The target is a polyubiquitin-like protein from jawed vertebrates (Gnathostomata), or possibly one domain of it. The site centres on a helix and the loop that follows, and the binder is a 116-residue nanobody.

Target sequence: MGKIFQVIIYGLRDEKIIIDLGSTEEEMNNTTVLELKTKIVLRLPGNSDSPEDLRLIFANKELKDSAKLSDYQIKDNSVILMILRLPGKN

Starting binder: QLQLVESGGGLVQAGGSMRLSCAASGSISTDYMGWHRQAPGKQRELVAAIDPRGNNLDDSVKGRFTISRDNTKNTVYLQMNSLKVEDTAVYYCARVDPGYRVRRYWGQGTQVTVSS

In silico complex, binder last:
């Protein structure tokens, strides 16, 4: 049985999203931050079109869209903080 | 603005099959695509997802639903088999554009009603 590599995304309001990043370490390492954000947005609950802002924080660093996950030493089961702002929120 | 139009919904008996289509008004070749559903009183939930290369990204409906794409027609499909009454919902196509501000777009939805 092959391993599934994943990361755990936590939002500020008890949001928890598990994102599958592939069956090999190479697939996970080559995933860009932008690709990760895309997978997160696809899974967000509710019916809003898109967030106004989506920021990811790991080890006190904000992740840059063009970087690879491996550039930040993100590993299988790493926990990444998500800061999410939605349109029209009071 | 890119439009998504779902079709293929309707009434079907439990145990039956149905295929939904989602036609985009422009190219979706670089996009992540998904199907969500919303039953009365529930949040809209992801039921199938596919990456730009055609790899399926979700299995929440235990292999009963299969997403596929035809980028030459800018269309995404949802094949639904072994339908159950609890599959009754409005089904929405979703597109996530991995652009500057990762954006999600919705279609208008198509009703699927599964009768016992």
């Amino acid at each position: 049985m092959g391993k599934i590599f994943q990361v755990i995304i936590y939002g500020l309001r008890d949001e928890k999203i598990i994102i599958d990043l592939g069956s090999t370490e190479e697939e996970m390492n080559n995933t860009t931050v932008l690709e990760l954000k895309t997978k997160i947005v696809l899974r967000l609950p509710g019916n809003s079109d898109s967030p106004e802002d989506l920021r990811l924080i790991f080890a006190n660093k904000e992740l840059k869209d063009s970087a690879k996950l491996s550039d930040y030493q993100i590993k299988d089961n790493s926990v990444i903080l998500m800061i999410l702002r939605l349109p029209g929120k009071n | 603005q890119l439009q998504l139009v779902e079709s293929g919904g309707g009434l079907v008996q439990a145990g039956g099959s149905m295929r939904l289509s989602c036609a985009a008004s422009g190219s979706i070749s670089t996009d992540y695509m998904g199907w969500h559903r919303q039953a009365p009183g529930k949040q809209r939930e992801l039921v199938a997802a596919i990456d730009p290369r055609g790899n399926n990204l979700d299995d929440s409906v235990k292999g009963r639903f299969t997403i596929s794409r035809d980028n030459t027609k800018n269309t995404v499909y949802l094949q639904m088999n072994s339908l159950k009454v609890e599959d009754t919902a409005v089904y929405y196509c979703a597109r996530v554009d991995p652009g500057y501000r990762v954006r999600r777009y919705w279609g208008q939805g198509t009703q699927v009603t599964v009768s016992s």

Residues are numbered sequentially along each chain, not by an antibody scheme. All structures and binding outcomes here are computer predictions, not measurements.

At the start, the binder's Tyr32 in CDR1 and Val96, Pro98 and Val102 in CDR3 lie against the target helix, around Thr38. Binder Arg104 hydrogen-bonds to the backbone where that helix ends, while framework residues Arg44 and Trp106 meet the target loop. Each mutant is made from the running best binder and compared with it.

Problem: If we make p.Gly99Thr in CDR3, do we lose affinity?

Solution: No, predicted affinity is kept, and the starting design remains the running best. Glycine and threonine both only graze target Leu34, so the added side chain appears to find little to do.

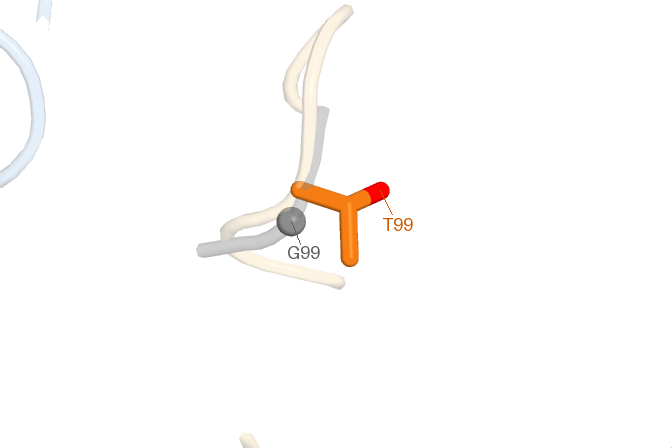
Close-up of p.Gly99Thr, with old in gray and new in orange; target residues, blue in other close-ups, are too distant to be drawn. Throughout, dashed lines are the polar contacts of just the one model drawn; the discussion ignores those that don't recur across predictions.

Problem: After p.Asn55Thr in CDR2, does binding to the target go down?

Solution: No, predicted binding goes up, and this mutant becomes the running best. Neither residue makes steady contact with the target, but the surroundings rearrange. Binder Asp51 gains a salt bridge to target Lys39, and binder Arg53 gains hydrogen bonds to target Glu27 and Thr31. Meanwhile, binder Ala49 loses its packing against target Leu42, and binder Leu57 and Asp58 lose their bonds to target Arg43. Threonine may act indirectly, by changing how CDR2 sits.

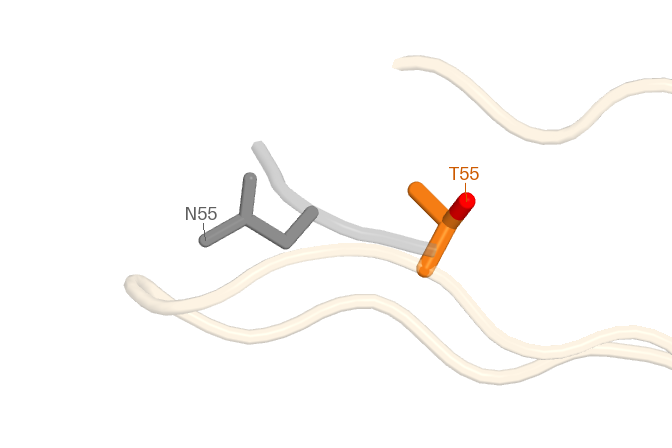
Close-up of p.Asn55Thr, with the old binder laid onto the new pose and no target residue near enough to draw.

Problem: Does binding survive p.Arg104Lys in CDR3 intact?

Solution: No, it is predicted to weaken sharply, so arginine stays. Arginine hydrogen-bonds to the target backbone at Val41, Leu42, Leu44, Gly46 and Ser48. Lysine adds a salt bridge to target Asp49 but loses the bonds to Leu42 and Ser48. Binder Arg44 also releases the target loop, although binder Trp106 gains contacts there. Positive charge alone apparently cannot replace arginine's broad, flat array of hydrogen-bond donors.

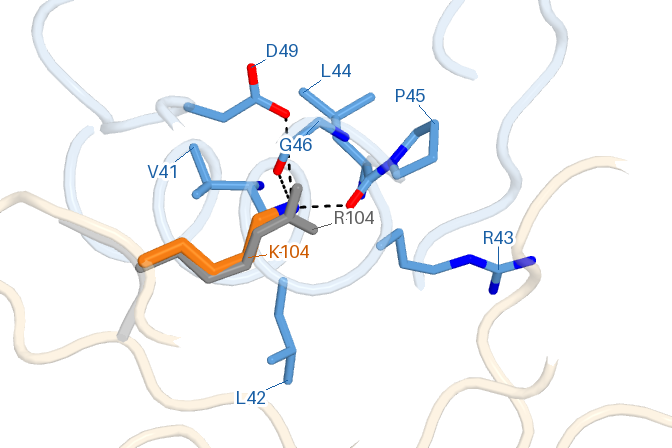
The p.Arg104Lys substitution beside target Val41 through Gly46 and Asp49.

Problem: Is p.Arg101Tyr in CDR3 predicted to improve on the running best?

Solution: No, it is a step backward and is set aside. Arginine lightly brushes target Ser50, Pro51 and Glu52, whereas tyrosine has no lasting contact. Binder His36 gains packing against target Leu42, but a lost attraction between arginine and the acidic Glu52 may outweigh it.

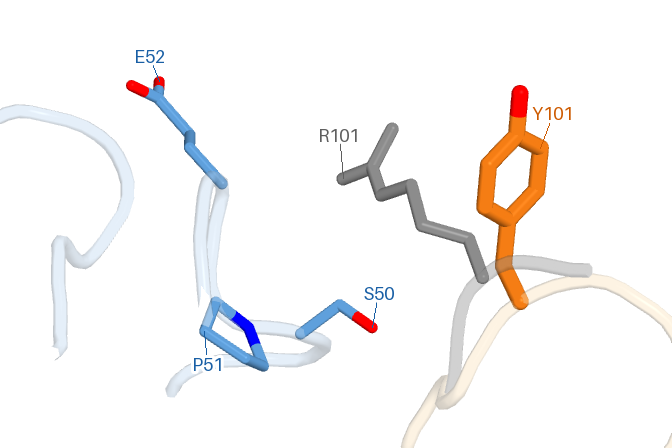
The p.Arg101Tyr substitution with target Ser50, Pro51 and Glu52.

Problem: Does p.Tyr32Phe + p.Arg53His + p.Arg103Pro, spanning all three CDRs, leave affinity intact?

Solution: No, predicted affinity drops steeply, and none of these is kept. The mutant cannot be reliably placed on the target. Beforehand, binder Tyr32 hydrogen-bonds to target Glu35, binder Arg53 forms a salt bridge with that same glutamate, and binder Arg103 rests on target Ser50. Lost polar bonds or a proline-constrained CDR3 could be responsible, but their effects cannot be separated.

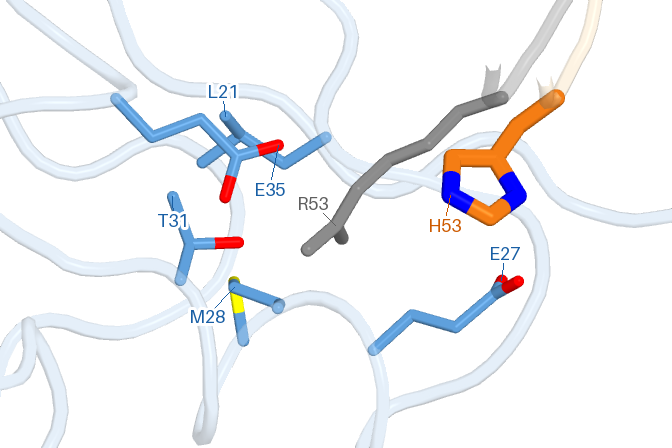
The p.Arg53His substitution, laid onto the earlier pose, with target Leu21, Glu27, Met28, Thr31 and Glu35.

Problem: Would you keep p.Gly34Val in CDR1 or drop it?

Solution: Drop it; predicted binding suffers badly. Glycine sits just within reach of target Leu42, and with valine no convincing complex emerges. There may be no room here for a branched side chain.

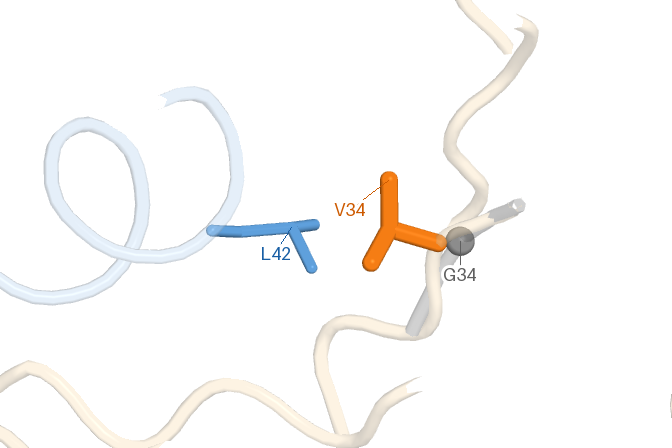
The p.Gly34Val substitution, laid onto the earlier pose, with target Leu42.

Problem: If we make p.Val102Ile in CDR3, do we lose affinity?

Solution: No, we gain predicted affinity, and Ile102 joins Thr55 in the running best. Valine lies against target Lys37 and Val41. Isoleucine keeps these contacts, reaches target Leu34 and Thr38, and hydrogen-bonds through its backbone to target Ser50. One extra carbon seems to cover the helix face more fully.

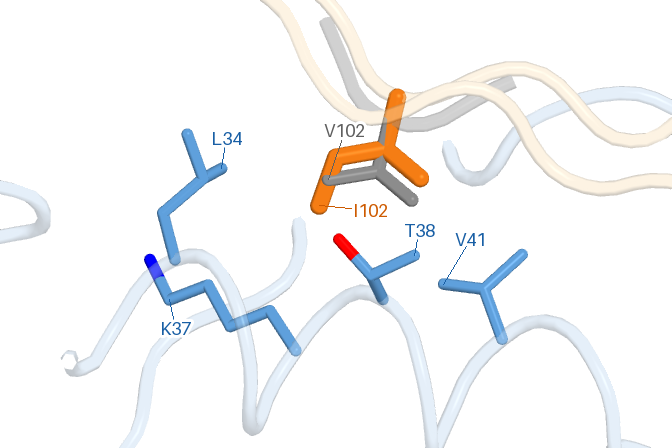
The p.Val102Ile substitution with target Leu34, Lys37, Thr38 and Val41.

Problem: After p.Pro98Gln in CDR3, does binding go down?

Solution: No, it is predicted to stay level, and proline remains. Proline rests on target Thr38. Glutamine does too, adding a hydrogen bond to it and contact with target Leu34. A new hydrogen bond may merely repay the cost of taking polar groups out of water.

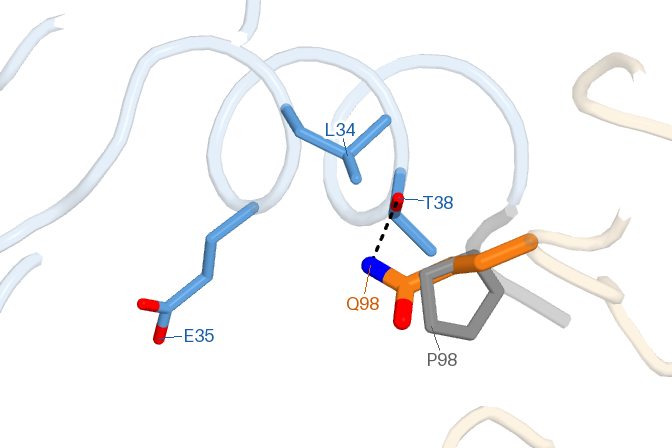
The p.Pro98Gln substitution with target Leu34, Glu35 and Thr38.

Problem: Does binding survive p.Met33Glu in CDR1 intact?

Solution: Yes, modelled binding is intact, and the running best is unchanged. Either residue only skims target Leu42, while binder Tyr32 gains packing against target Glu35. Tolerance of a new charge suggests that this side chain is not buried in the interface.

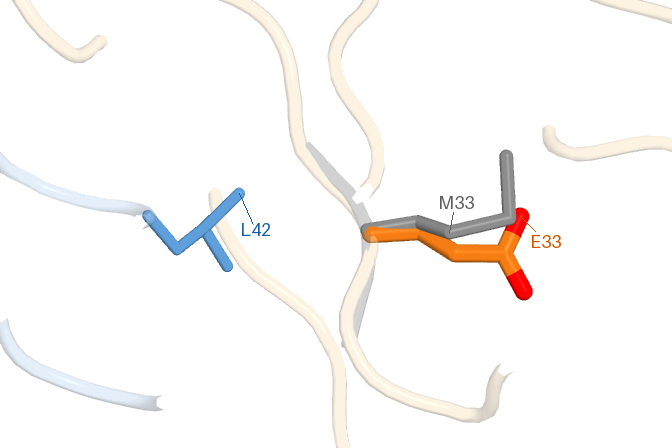
The p.Met33Glu substitution with target Leu42.

Problem: Is p.Arg104Asn predicted to be an improvement on the running best?

Solution: No, it is a large step backward and is discarded. No dependable binding arrangement is found. Asparagine can donate hydrogen bonds, but it is probably too short to span the target backbone from Val41 to Ser48 as arginine does.

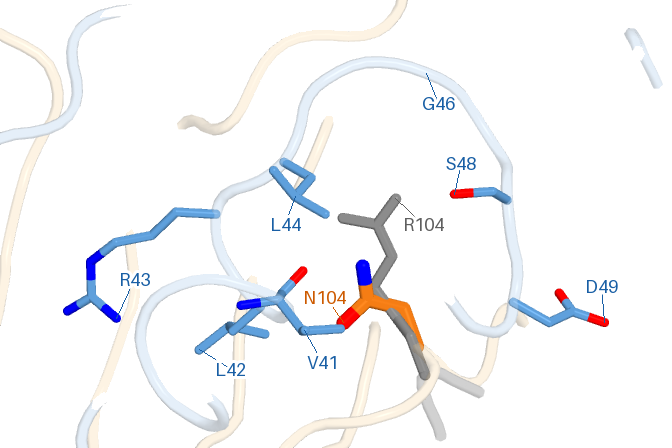
The p.Arg104Asn substitution, laid onto the earlier pose, with target residues including Val41, Leu44 and Ser48.

Problem: Does p.Arg103Lys in CDR3 leave affinity intact?

Solution: Yes, predicted affinity is intact, and the running best stands. Arginine brushes target Asp49 and Ser50, while lysine settles against Ser50. The charge is conserved, and the closer contact seems to add little.

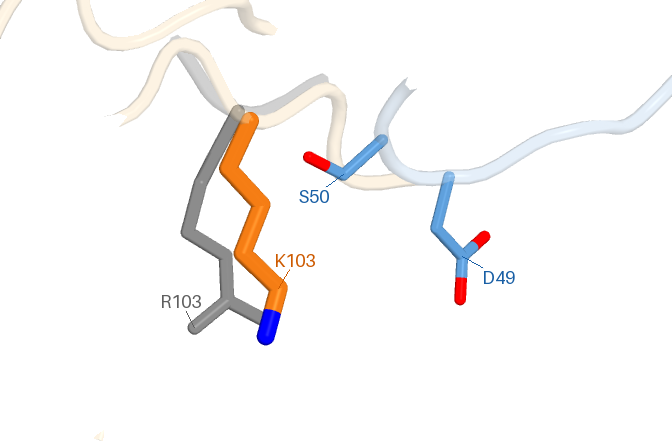
The p.Arg103Lys substitution with target Asp49 and Ser50.

Problem: Would you keep the p.Arg104Met mutant or drop it?

Solution: Drop it; computed binding suffers greatly, and the binder's placement becomes uncertain. Methionine is long and might mimic arginine's packing against target Val41 and Leu44, but its side chain donates no hydrogen bonds. This again points to arginine's polar tip.

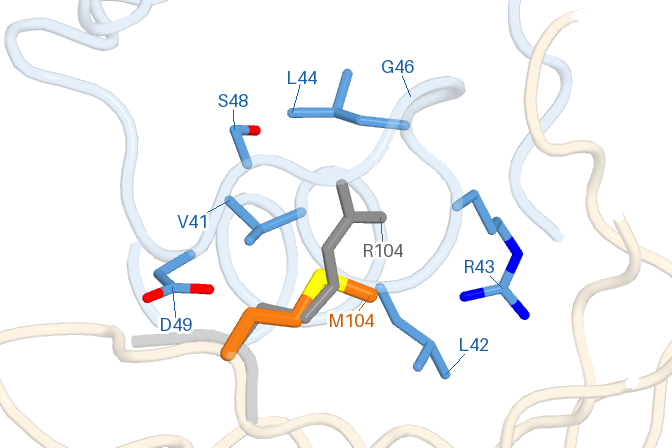
The p.Arg104Met substitution, laid onto the earlier pose, with target residues including Val41, Leu44 and Asp49.

Problem: If we make p.Ala94Phe at the base of CDR3, do we lose affinity?

Solution: Yes, predicted affinity falls a long way, so alanine stays. Alanine scarcely reaches target Leu42, whereas phenylalanine presses against it, as binder Tyr32 and Ala49 now do. However, binder Tyr32 loses its packing with target Lys39, and binder Asn56 and Ile102 lose hydrogen bonds to target Asp20 and Ser50, respectively. The bulky ring seems to gain local contact by disturbing the wider fit.

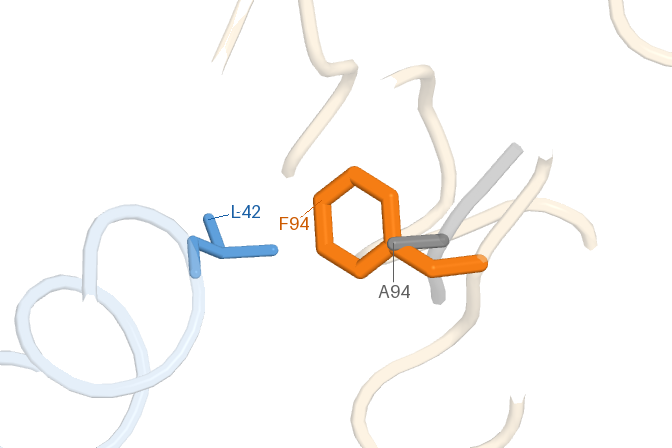
The p.Ala94Phe substitution with target Leu42.

Problem: After p.Asn56Ser in CDR2, does binding go down?

Solution: No, predicted binding stays level, and asparagine is retained. Asparagine hydrogen-bonds to target Asp20 and Arg43, while the shorter serine keeps only Arg43. Binder Tyr32 gains a hydrogen bond to target Glu35, which may compensate.

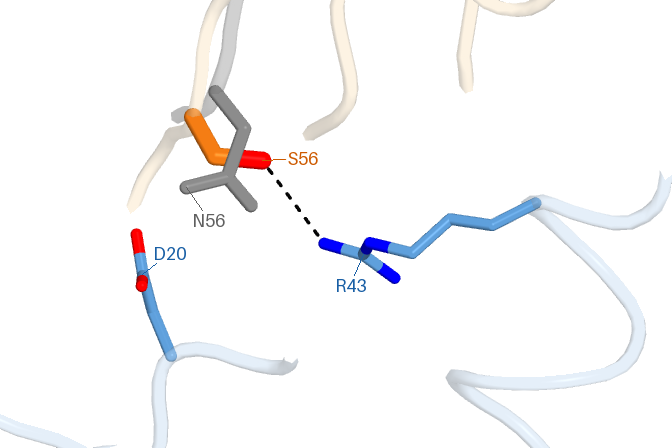
The p.Asn56Ser substitution with target Asp20 and Arg43.

Problem: Does binding survive p.Gly34Tyr intact?

Solution: No, it is expected to weaken severely, so glycine stays. Where glycine just meets target Leu42, tyrosine yields no trustworthy bound structure. As with valine, crowding is a plausible cause, though the binder may also need glycine's backbone flexibility.

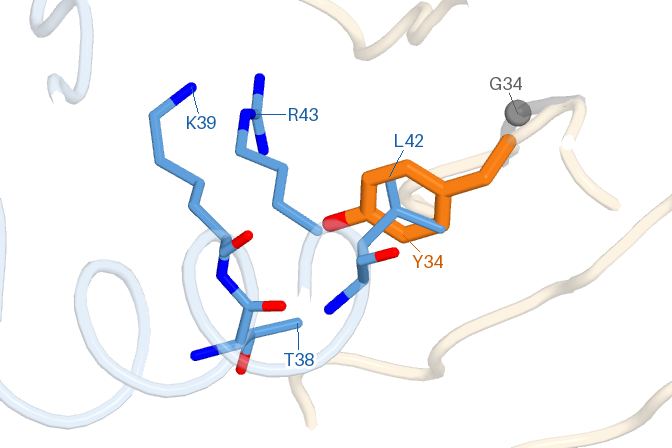
The p.Gly34Tyr substitution, laid onto the earlier pose, with target Thr38, Lys39, Leu42 and Arg43.

Problem: Is p.Met33Tyr + p.Gly34Leu + p.Ala49Asp, in CDR1 and CDR2, predicted to improve on the running best?

Solution: No, it is a major step backward, and nothing carries forward. All the original residues lightly touch target Leu42, with binder Ala49 also near target Arg43, and the mutant has no reliable placement. Leucine at position 34 fits the earlier suspicion of crowding, but the new ring or charge could also contribute.

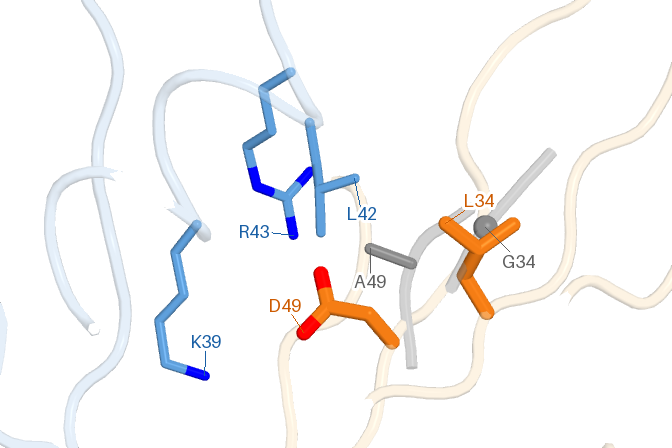
The p.Ala49Asp and p.Gly34Leu substitutions with target Lys39, Leu42 and Arg43.

Problem: Does p.Arg103His leave the binder's affinity intact?

Solution: Yes, computed affinity holds, and the running best stays as it is. Histidine lies against target Asp49 and Ser50, which arginine only grazes. Together with the lysine result, this suggests a fairly tolerant position.

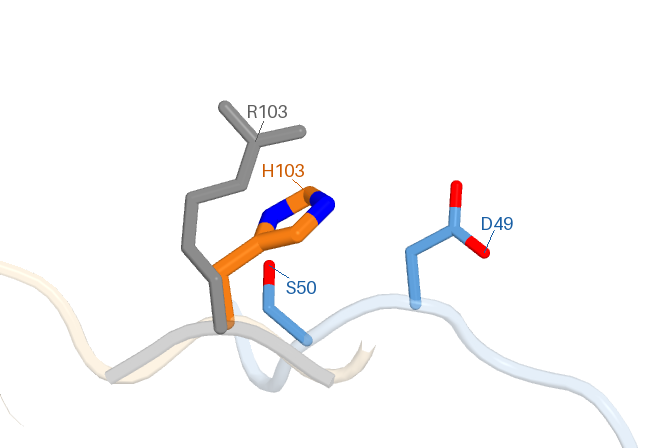
The p.Arg103His substitution with target Asp49 and Ser50.

Problem: Would you keep p.Met33Glu + p.Arg53Val + p.Arg103Lys or drop it?

Solution: Keep it; predicted binding improves, making this the running best. Binder Glu33, like methionine, hardly contacts target Leu42. In CDR2, Val53 trades arginine's polar bonds to target Glu27, Thr31 and Glu35 for packing against Leu21 and Gly22 on a target strand. Binder Lys103 now forms a salt bridge with target Asp49. The substitutions at 33 and 103 are each neutral alone, but valine is never tested alone, so the gain may come from its nonpolar fit or from the combination.

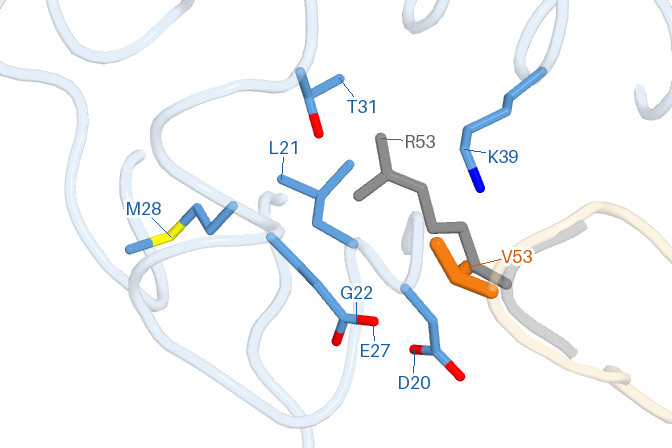
The p.Arg53Val substitution with target residues including Leu21, Gly22, Glu27 and Thr31.

Problem: If we make p.Arg104Ser, do we lose affinity?

Solution: Yes, predicted affinity falls sharply, and arginine is kept. The mutant gives no credible complex. Serine is presumably much too short to reproduce arginine's hydrogen bonds across the target's helix end and loop.

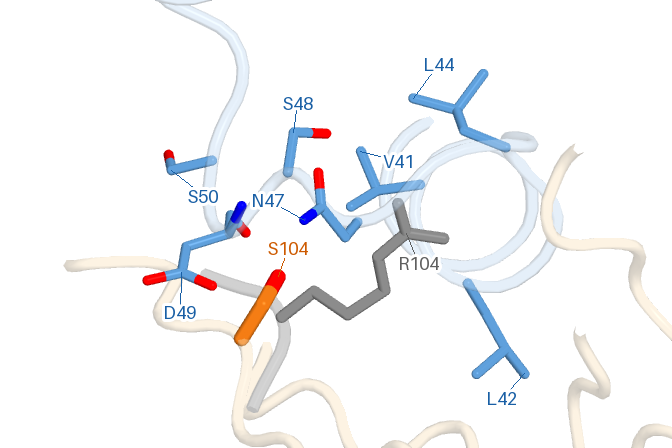
The p.Arg104Ser substitution, laid onto the earlier pose, with target residues including Val41, Leu42, Leu44 and Ser48.

The overall best design carries p.Met33Glu + p.Arg53Val + p.Asn55Thr + p.Val102Ile + p.Arg103Lys. It is predicted to bind far better than the start, with a confidently modelled interface.

Final binder: QLQLVESGGGLVQAGGSMRLSCAASGSISTDYEGWHRQAPGKQRELVAAIDPVGTNLDDSVKGRFTISRDNTKNTVYLQMNSLKVEDTAVYYCARVDPGYRIKRYWGQGTQVTVSS

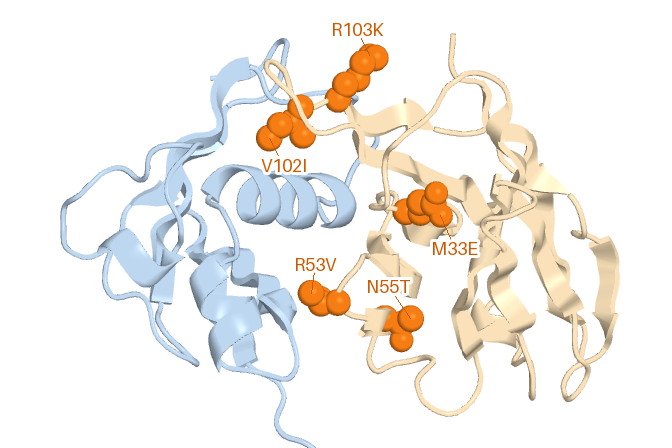
The whole final complex, with the target pale blue, the binder pale orange and side chains that differ from the start as orange spheres.

The predictions favor, most clearly, arginine at binder position 104, donating hydrogen bonds to the target backbone where helix becomes loop. Along the target helix, from Leu34 to Leu42, they favor nonpolar packing from binder Tyr32, Val96 and Ile102, with isoleucine preferred over valine at 102. Framework Arg44 and Trp106 hold the target loop.

In CDR2, they favor Thr55, apparently for an indirect effect. The best model also pairs the binder's acidic Asp51 with target Lys39 and Arg43, and its polar Asn56 with target Asp20 and Arg43. Binder Val53 against the target strand is favored in the company of Glu33 and Lys103. Binder positions 33, 56, 98, 99 and 103 tolerate the single substitutions tried.

The predictions argue against replacing binder Arg104, even with lysine, against tyrosine in place of binder Arg101, and against added bulk at binder Gly34 or Ala94, where small residues beside target Leu42 fare best.